Fitting a nanobody to excinuclease ABC subunit C

How does a protein grip a surface where charged and polar side chains lie among small hydrophobic patches? Covering nonpolar atoms pays, but stripping water from a polar group costs energy unless a new partner replaces it. That is the problem at this site on excinuclease ABC subunit C from Balneolaceae, where a helix, a loop and a strand come together.

The target sequence, possibly one domain of the protein, is: MYQTYLIFSASKDRYYIGSTSVGVHKRLARHNEGWTRSTKSGIPWVLKYTRTFEHKSDALKCENLIKRQKSRILLRS

The starting design, a nanobody of 125 residues, is: QVQLVESGGGVVQTGDSLMLSCTVSGHLFRYLVVGWFRQTPRKQREFVAAIDHTGSSTIYGNSVKGRFTVSRDNAKNMVYLRMNSLKPEDTAVYFCAVYYASPYLSSPEDYYVYWGQGTQVTVSS

Predicted starting complex, target first:
Amino acid sequence: MYQTYLIFSASKDRYYIGSTSVGVHKRLARHNEGWTRSTKSGIPWVLKYTRTFEHKSDALKCENLIKRQKSRILLRS
Amino acid sequence: QVQLVESGGGVVQTGDSLMLSCTVSGHLFRYLVVGWFRQTPRKQREFVAAIDHTGSSTIYGNSVKGRFTVSRDNAKNMVYLRMNSLKPEDTAVYFCAVYYASPYLSSPEDYYVYWGQGTQVTVSS
Repeated sequence: MYQTYLIFSASKDRYYIGSTSVGVHKRLARHNEGWTRSTKSGIPWVLKYTRTFEHKSDALKCENLIKRQKSRILLRS
Repeated sequence: QVQLVESGGGVVQTGDSLMLSCTVSGHLFRYLVVGWFRQTPRKQREFVAAIDHTGSSTIYGNSVKGRFTVSRDNAKNMVYLRMNSLKPEDTAVYFCAVYYASPYLSSPEDYYVYWGQGTQVTVSS
């Protein structure tokens, strides 16, 4: 099973979008332990949304859709 | 790393009350859901109770509902399990465990990422 997830950093006022097969709660803990270079500066991260898919390709499509909405929000500001 | 230490276990009689404590290291405690689990030698680990990161939402296992109360003190980095009306069936090693907050409070054991080493509770008949 694959999960697309959206996490938020209040200190950076930023969202991060990713996908995982190891479980979203384990992946979130790895973000908050500083294992991921791109999210390390924004610790702590809080889960805002997750969705489970049977297929990796659908999880990646969902991730890309969320990224496009994030880009549209940034362009409007 | 988050570290958890349980305390307050011991030997008590049927009908007694006991309070367990879980001390959680670090400044990120206010972002953590805390759950209590228990283990006997013959059974799988059983969910006991959980409390969300703010203390506003709690859930209880069916076998302890109405007898046990979970609470937290974010200023002290502590979670408590008040166990009333104890029965011999409550005899177990009790563990606290945590995961980072989500929109849902839930009991699945595989959500919990960091675990304490446990404290023994023994209820004599």

Numbering runs sequentially along each chain and follows no antibody scheme. Every structure and change in binding here is computed, and none is measured. Each round mutates the template, meaning the best design so far, and is judged against it.

What happens when the binder's CDR3 loop takes two mutations, alanine 101 to isoleucine and serine 102 to lysine? Ala101 only grazes the target's Leu28, Val46 and Leu47, while Ser102 rests against Leu47. The pair underperforms badly in silico, and no reliable bound structure emerges. Larger side chains may crowd the target's strand, though the blame cannot be divided between them.

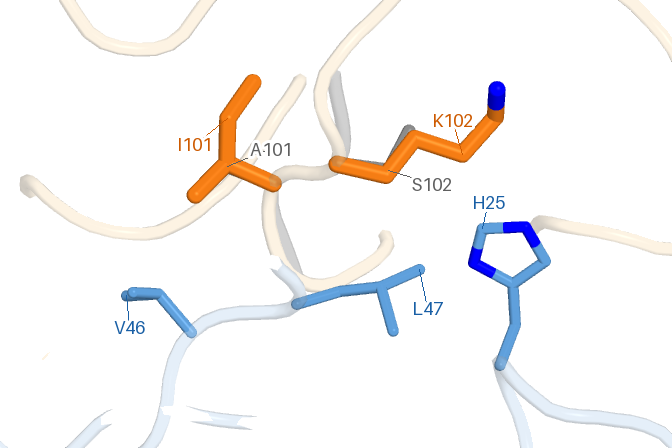
Alanine 101 to isoleucine and serine 102 to lysine near the target's His25, Val46 and Leu47, with old side chains in gray, new ones in orange and target residues in blue. Here and below, any dashes link polar atoms that lie close in one sampled model; a bond that most other predictions lack is treated as absent in the text.

How about threonine 54 to aspartate together with tyrosine 100 to tryptophan? Thr54, in CDR2, has no lasting contact with the target, while Tyr100, in CDR3, lies against Leu28, Ala29 and Asn32 of the target's helix. The calculation favors this pair, and it becomes the template. Asp54 stays clear of the target, and Trp100 keeps the tyrosine's partners. Elsewhere, the binder's Ala101 settles against Val46 and its Tyr114 leaves Ala29. The broader indole ring plausibly covers the helix better, but the two mutations are not tested apart.

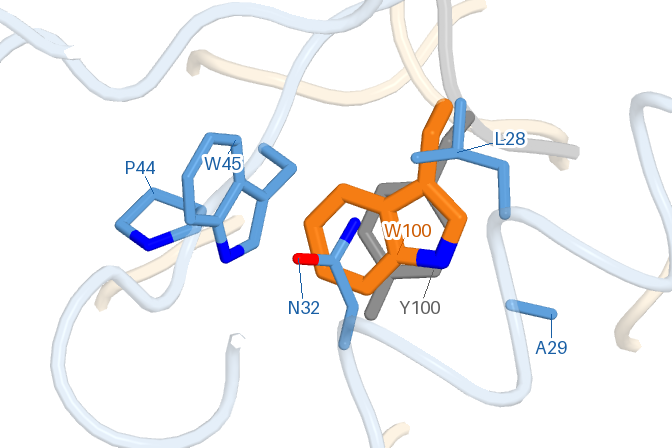
Tyrosine 100 to tryptophan, with the target's Leu28, Ala29, Asn32, Pro44 and Trp45.

What follows from changing the binder's tryptophan 100 to methionine, replacing the ring that covers the target's Leu28, Ala29 and Asn32? This mutation is strongly disfavored by the calculation, which cannot place the binder with confidence. Methionine is hydrophobic too, but a thin, flexible chain probably cannot stand in for a rigid, flat face.

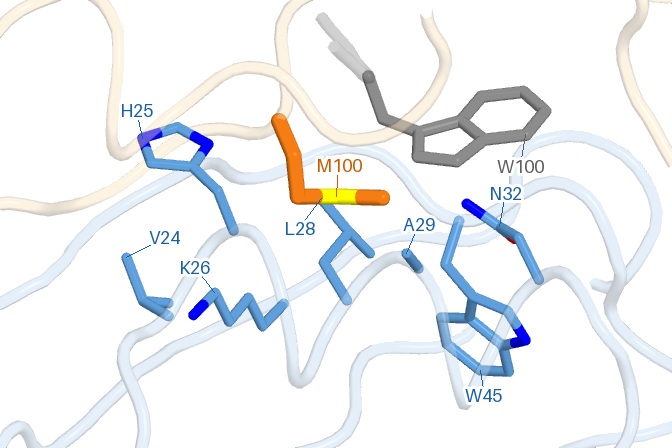
Tryptophan 100 to methionine, laid onto the earlier pose, with target residues including Leu28, Ala29 and Asn32.

In CDR1, the binder's own Leu28 touches Pro44 in the target's loop, so what does leucine 28 to glycine do? The variant falls far below the template in silico and has no dependable docked position. Glycine both removes the side chain and frees the backbone, so a looser CDR1 is one possible cause.

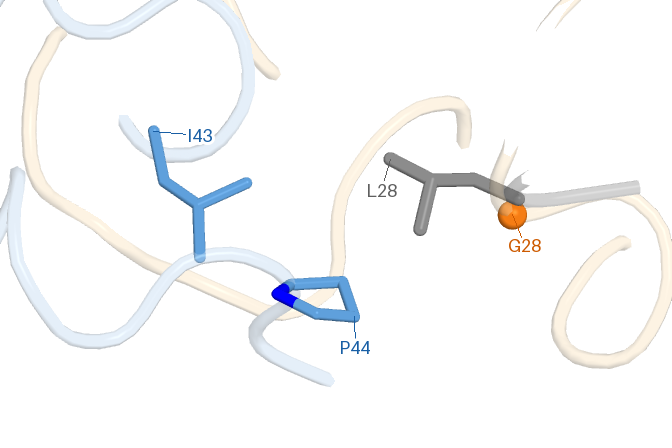
Leucine 28 to glycine in the binder, laid onto the earlier pose, with the target's Ile43 and Pro44.

The binder's Tyr31, also in CDR1, meets that same Pro44. How does tyrosine 31 to leucine fare? It underperforms by a wide margin in silico, leaving the binder's placement uncertain. Aromatic rings stack well on proline, and a shorter, branched side chain may not reproduce that fit.

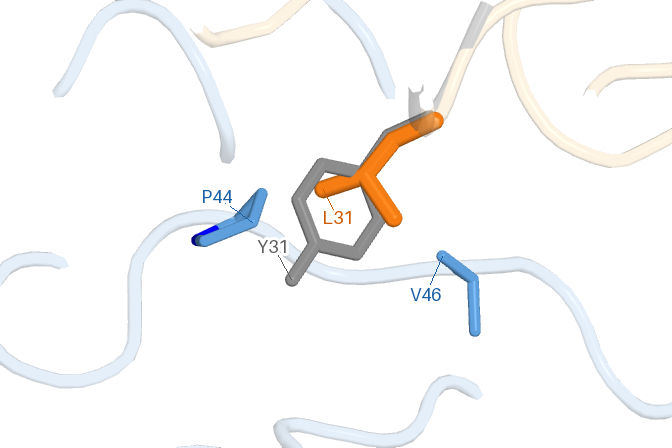
Tyrosine 31 to leucine, laid onto the earlier pose, with the target's Pro44 and Val46.

And if the binder's ring on Pro44 is exchanged for something long and charged, with tyrosine 31 to lysine? The calculation heavily disfavors this as well, again finding no trustworthy complex. Lysine has reach, but it offers no flat face and probably brings its charge too close to a nonpolar patch.

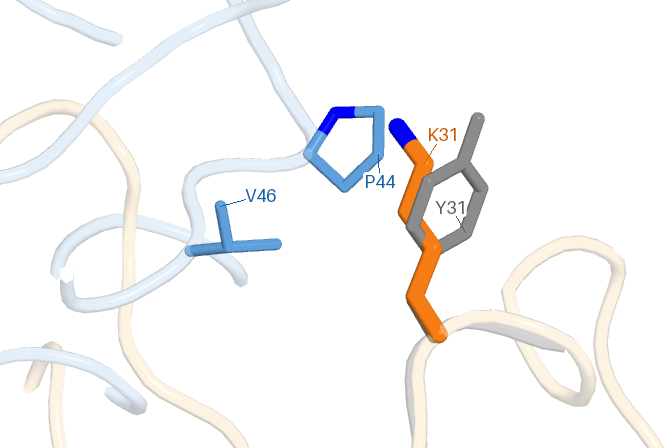
Tyrosine 31 to lysine, laid onto the earlier pose, with the target's Pro44 and Val46.

Back in CDR3, where the binder's Tyr111 leans on the target's His25, what comes of tyrosine 111 to leucine? The design severely underperforms in silico, with no convincing binding geometry. Leucine's shape may sit poorly here, but the contacts alone do not explain the loss.

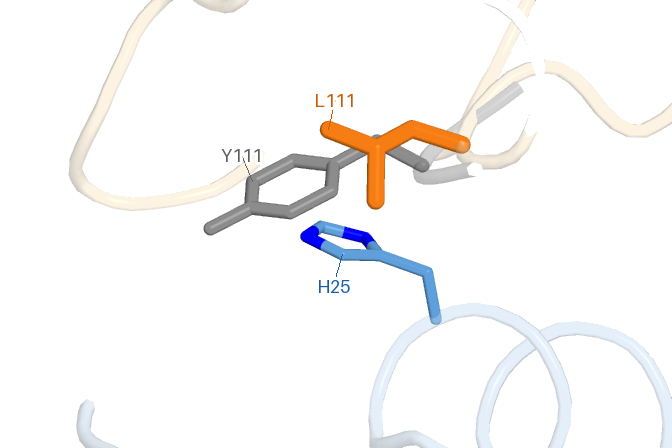
Tyrosine 111 to leucine, with the target's His25.

The binder's Pro108 lies in CDR3 without any persistent target contact. What should we expect of proline 108 to arginine? It outperforms the template in silico and is carried forward. Arg108 makes no lasting contact either, so the interface offers no direct explanation. Removing proline's backbone constraint might let the loop settle differently, or the added charge might matter.

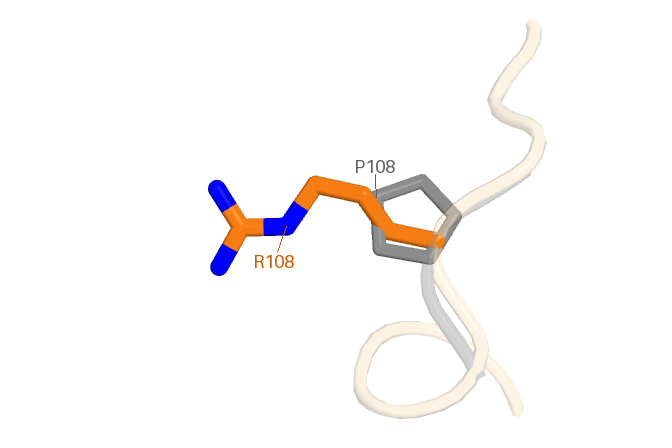
Proline 108 to arginine, with no target residue close enough to be drawn.

How does a different aromatic ring do on the target's Leu28, Ala29 and Asn32, if we change the binder's tryptophan 100 to phenylalanine? The calculation disfavors it, though less severely than it did methionine. Phe100 touches the same residues, while the target's Ala29 regains the binder's Tyr114 and loses its Val113, which lies against it in the template. A ring seems enough to hold the arrangement, with the larger indole likely filling the space better.

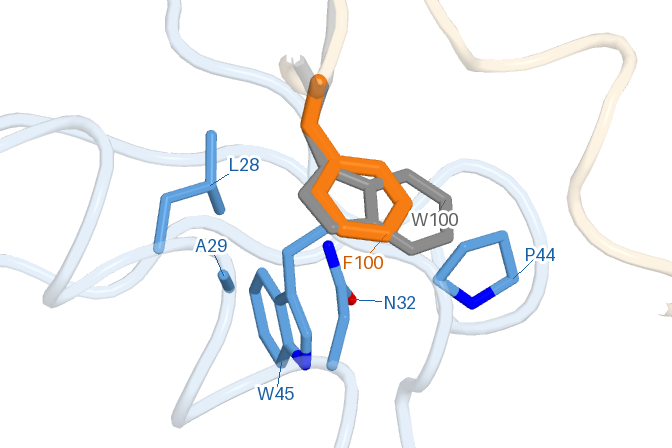
Tryptophan 100 to phenylalanine, with the target's Leu28, Ala29, Asn32, Pro44 and Trp45.

Suppose both CDR1 residues on the target's Pro44 change at once, leucine 28 to tyrosine and tyrosine 31 to methionine: what then? The combination underperforms in silico. Both new side chains still reach Pro44, so keeping a contact does not guarantee keeping its quality. Losing the ring at binder position 31 would fit the earlier rounds, but either mutation could be responsible.

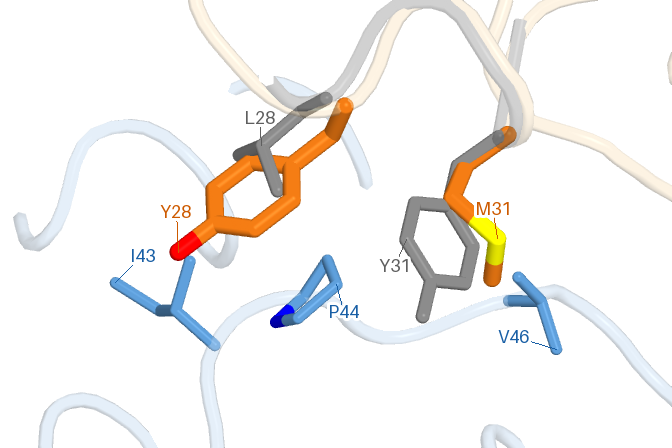
Leucine 28 to tyrosine and tyrosine 31 to methionine, with the target's Ile43, Pro44 and Val46.

The binder's Ser102 sits against Leu47 on the target's strand. What is the effect of serine 102 to tyrosine? The calculation disfavors it sharply and yields no credible bound arrangement. A ring beside a leucine sounds attractive, but if the loop runs close to the strand, there may be room for only a small side chain.

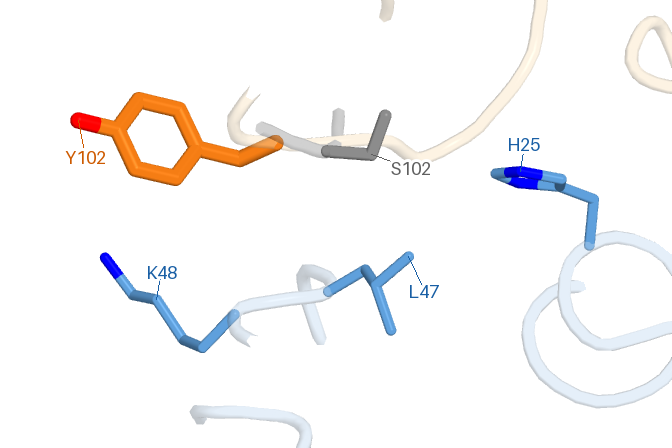
Serine 102 to tyrosine, with the target's His25, Leu47 and Lys48.

Next door, the binder's Pro103 nestles against the target's Leu47 and Lys48, so how does proline 103 to arginine turn out? It underperforms greatly in silico. Arg103 merely brushes those residues, and the binder's Ala101 loses its hold on Val46. Proline probably supplies both a compact surface and a fixed backbone bend, whereas arginine is flexible and puts a positive charge near Lys48.

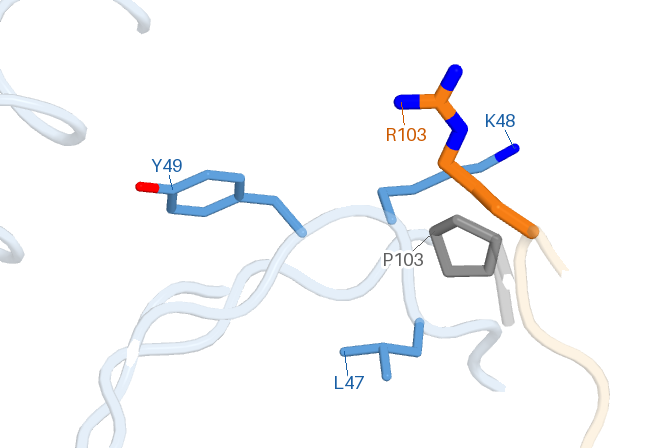
Proline 103 to arginine, with the target's Leu47, Lys48 and Tyr49.

What about tryptophan 100 to glutamine combined with tyrosine 111 to leucine? The first replaces the binder's ring on the target's Leu28, Ala29 and Asn32, and the second its ring on His25. The pair is strongly disfavored by the calculation, and the complex is left unresolved. Leu111 already did much harm alone, so this round says little about glutamine itself.

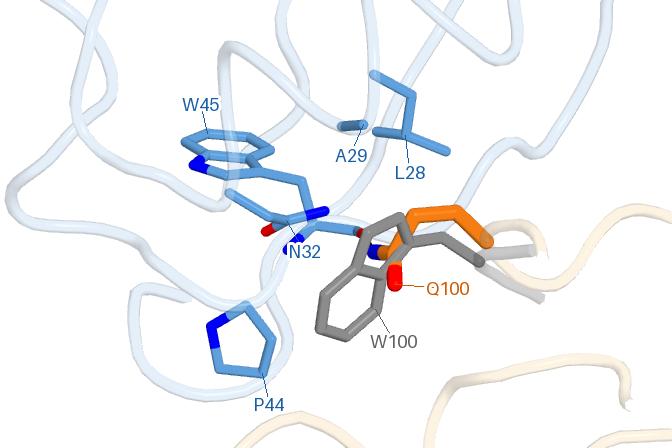
Tryptophan 100 to glutamine, with the target's Leu28, Ala29, Asn32, Pro44 and Trp45.

Returning to the binder's leucine on Pro44, what does leucine 28 to alanine give? In silico it performs about level with the template, which stays unchanged. Ala28 has no regular contact with the target, but the binder's Trp100 now reaches Pro44 and its Tyr31 reaches Val46, perhaps compensating. The leucine thus appears dispensable, which suggests that glycine's trouble lay in backbone freedom.

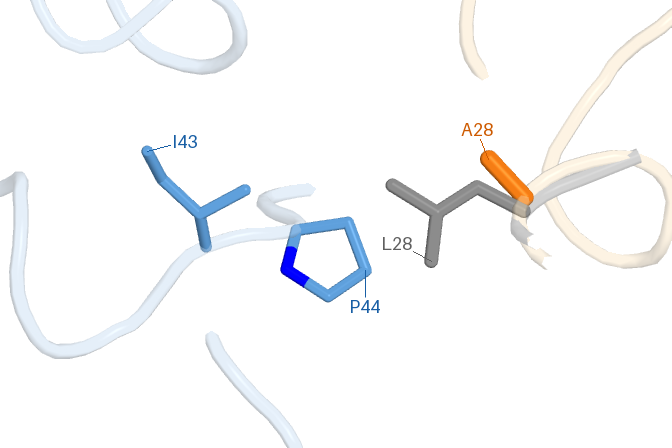
Leucine 28 to alanine in the binder, with the target's Ile43 and Pro44.

The binder's Val113, in CDR3, lies across His25, Lys26 and Ala29 of the target's helix. What does the same trim do here, valine 113 to alanine? The calculation disfavors it. Ala113 retains only a glancing touch on Ala29, so valine's branches probably fill space that a lone methyl group leaves empty.

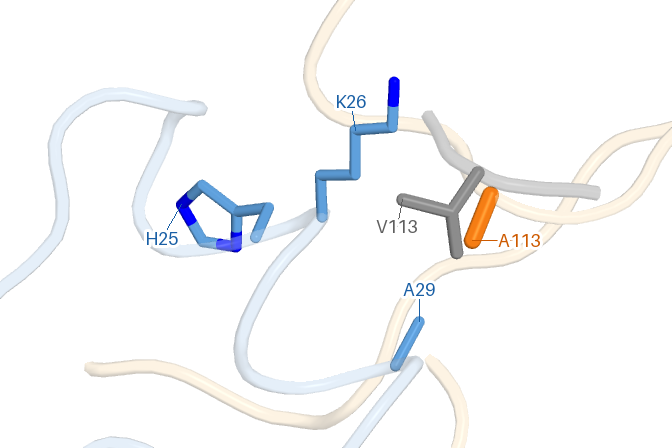
Valine 113 to alanine, with the target's His25, Lys26 and Ala29.

How does the target's His25 respond if the binder's ring against it gives way to a small polar group, with tyrosine 111 to threonine? This variant outperforms the template in silico and replaces it. Thr111 still touches His25, and the binder's Tyr104 now joins in, hydrogen bonding to His25 and lying against both it and Leu47. Threonine may make room for Tyr104 in a way that the bulkier, wholly nonpolar leucine does not.

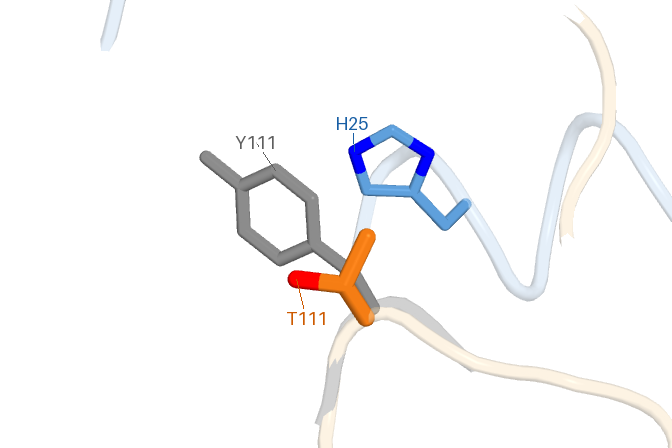
Tyrosine 111 to threonine, with the target's His25.

That template is the best design overall. It carries threonine 54 to aspartate, tyrosine 100 to tryptophan, proline 108 to arginine and tyrosine 111 to threonine. It far outperforms the starting design in silico, and its interface is predicted with confidence.

Its sequence is: QVQLVESGGGVVQTGDSLMLSCTVSGHLFRYLVVGWFRQTPRKQREFVAAIDHDGSSTIYGNSVKGRFTVSRDNAKNMVYLRMNSLKPEDTAVYFCAVYWASPYLSSREDTYVYWGQGTQVTVSS

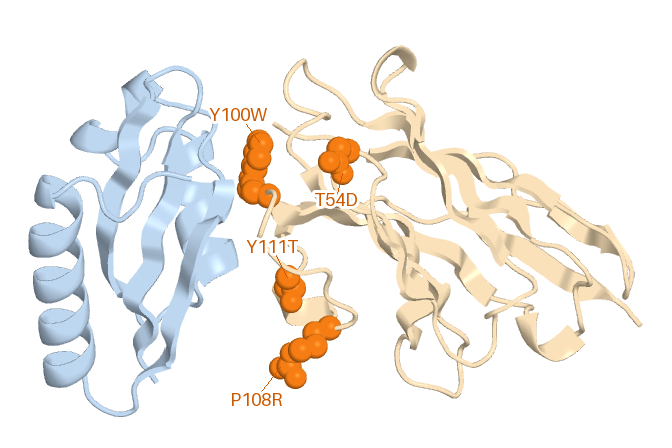
The whole final complex, with the target in pale blue, the binder in pale orange and the side chains that differ from the start as orange spheres.

So what does this target want from a binder? On its helix, the predictions favor a broad aromatic ring over Leu28, Ala29 and Asn32, supplied by the binder's Trp100, with Val113 filling in beside Ala29. Around the target's His25 they favor the binder's small Thr111 and hydrogen-bonding Tyr104. The binder's Tyr99 also touches His25 and its Tyr114 hydrogen bonds to Glu33, though neither was varied.

Along the target's strand, the predictions favor the compact binder run of Ala101, Ser102 and Pro103, with a backbone hydrogen bond from Ala101 to Leu47. At the target's Pro44 they favor the binder's Tyr31, while binder position 28 accepts leucine or alanine. Arg108 is favored too, without touching the target. By these calculations, the things to avoid in the binder are bulk or positive charge at positions 101 to 103, a smaller side chain at 113, loss of the ring at 31 or 100, glycine at 28 and leucine at 111.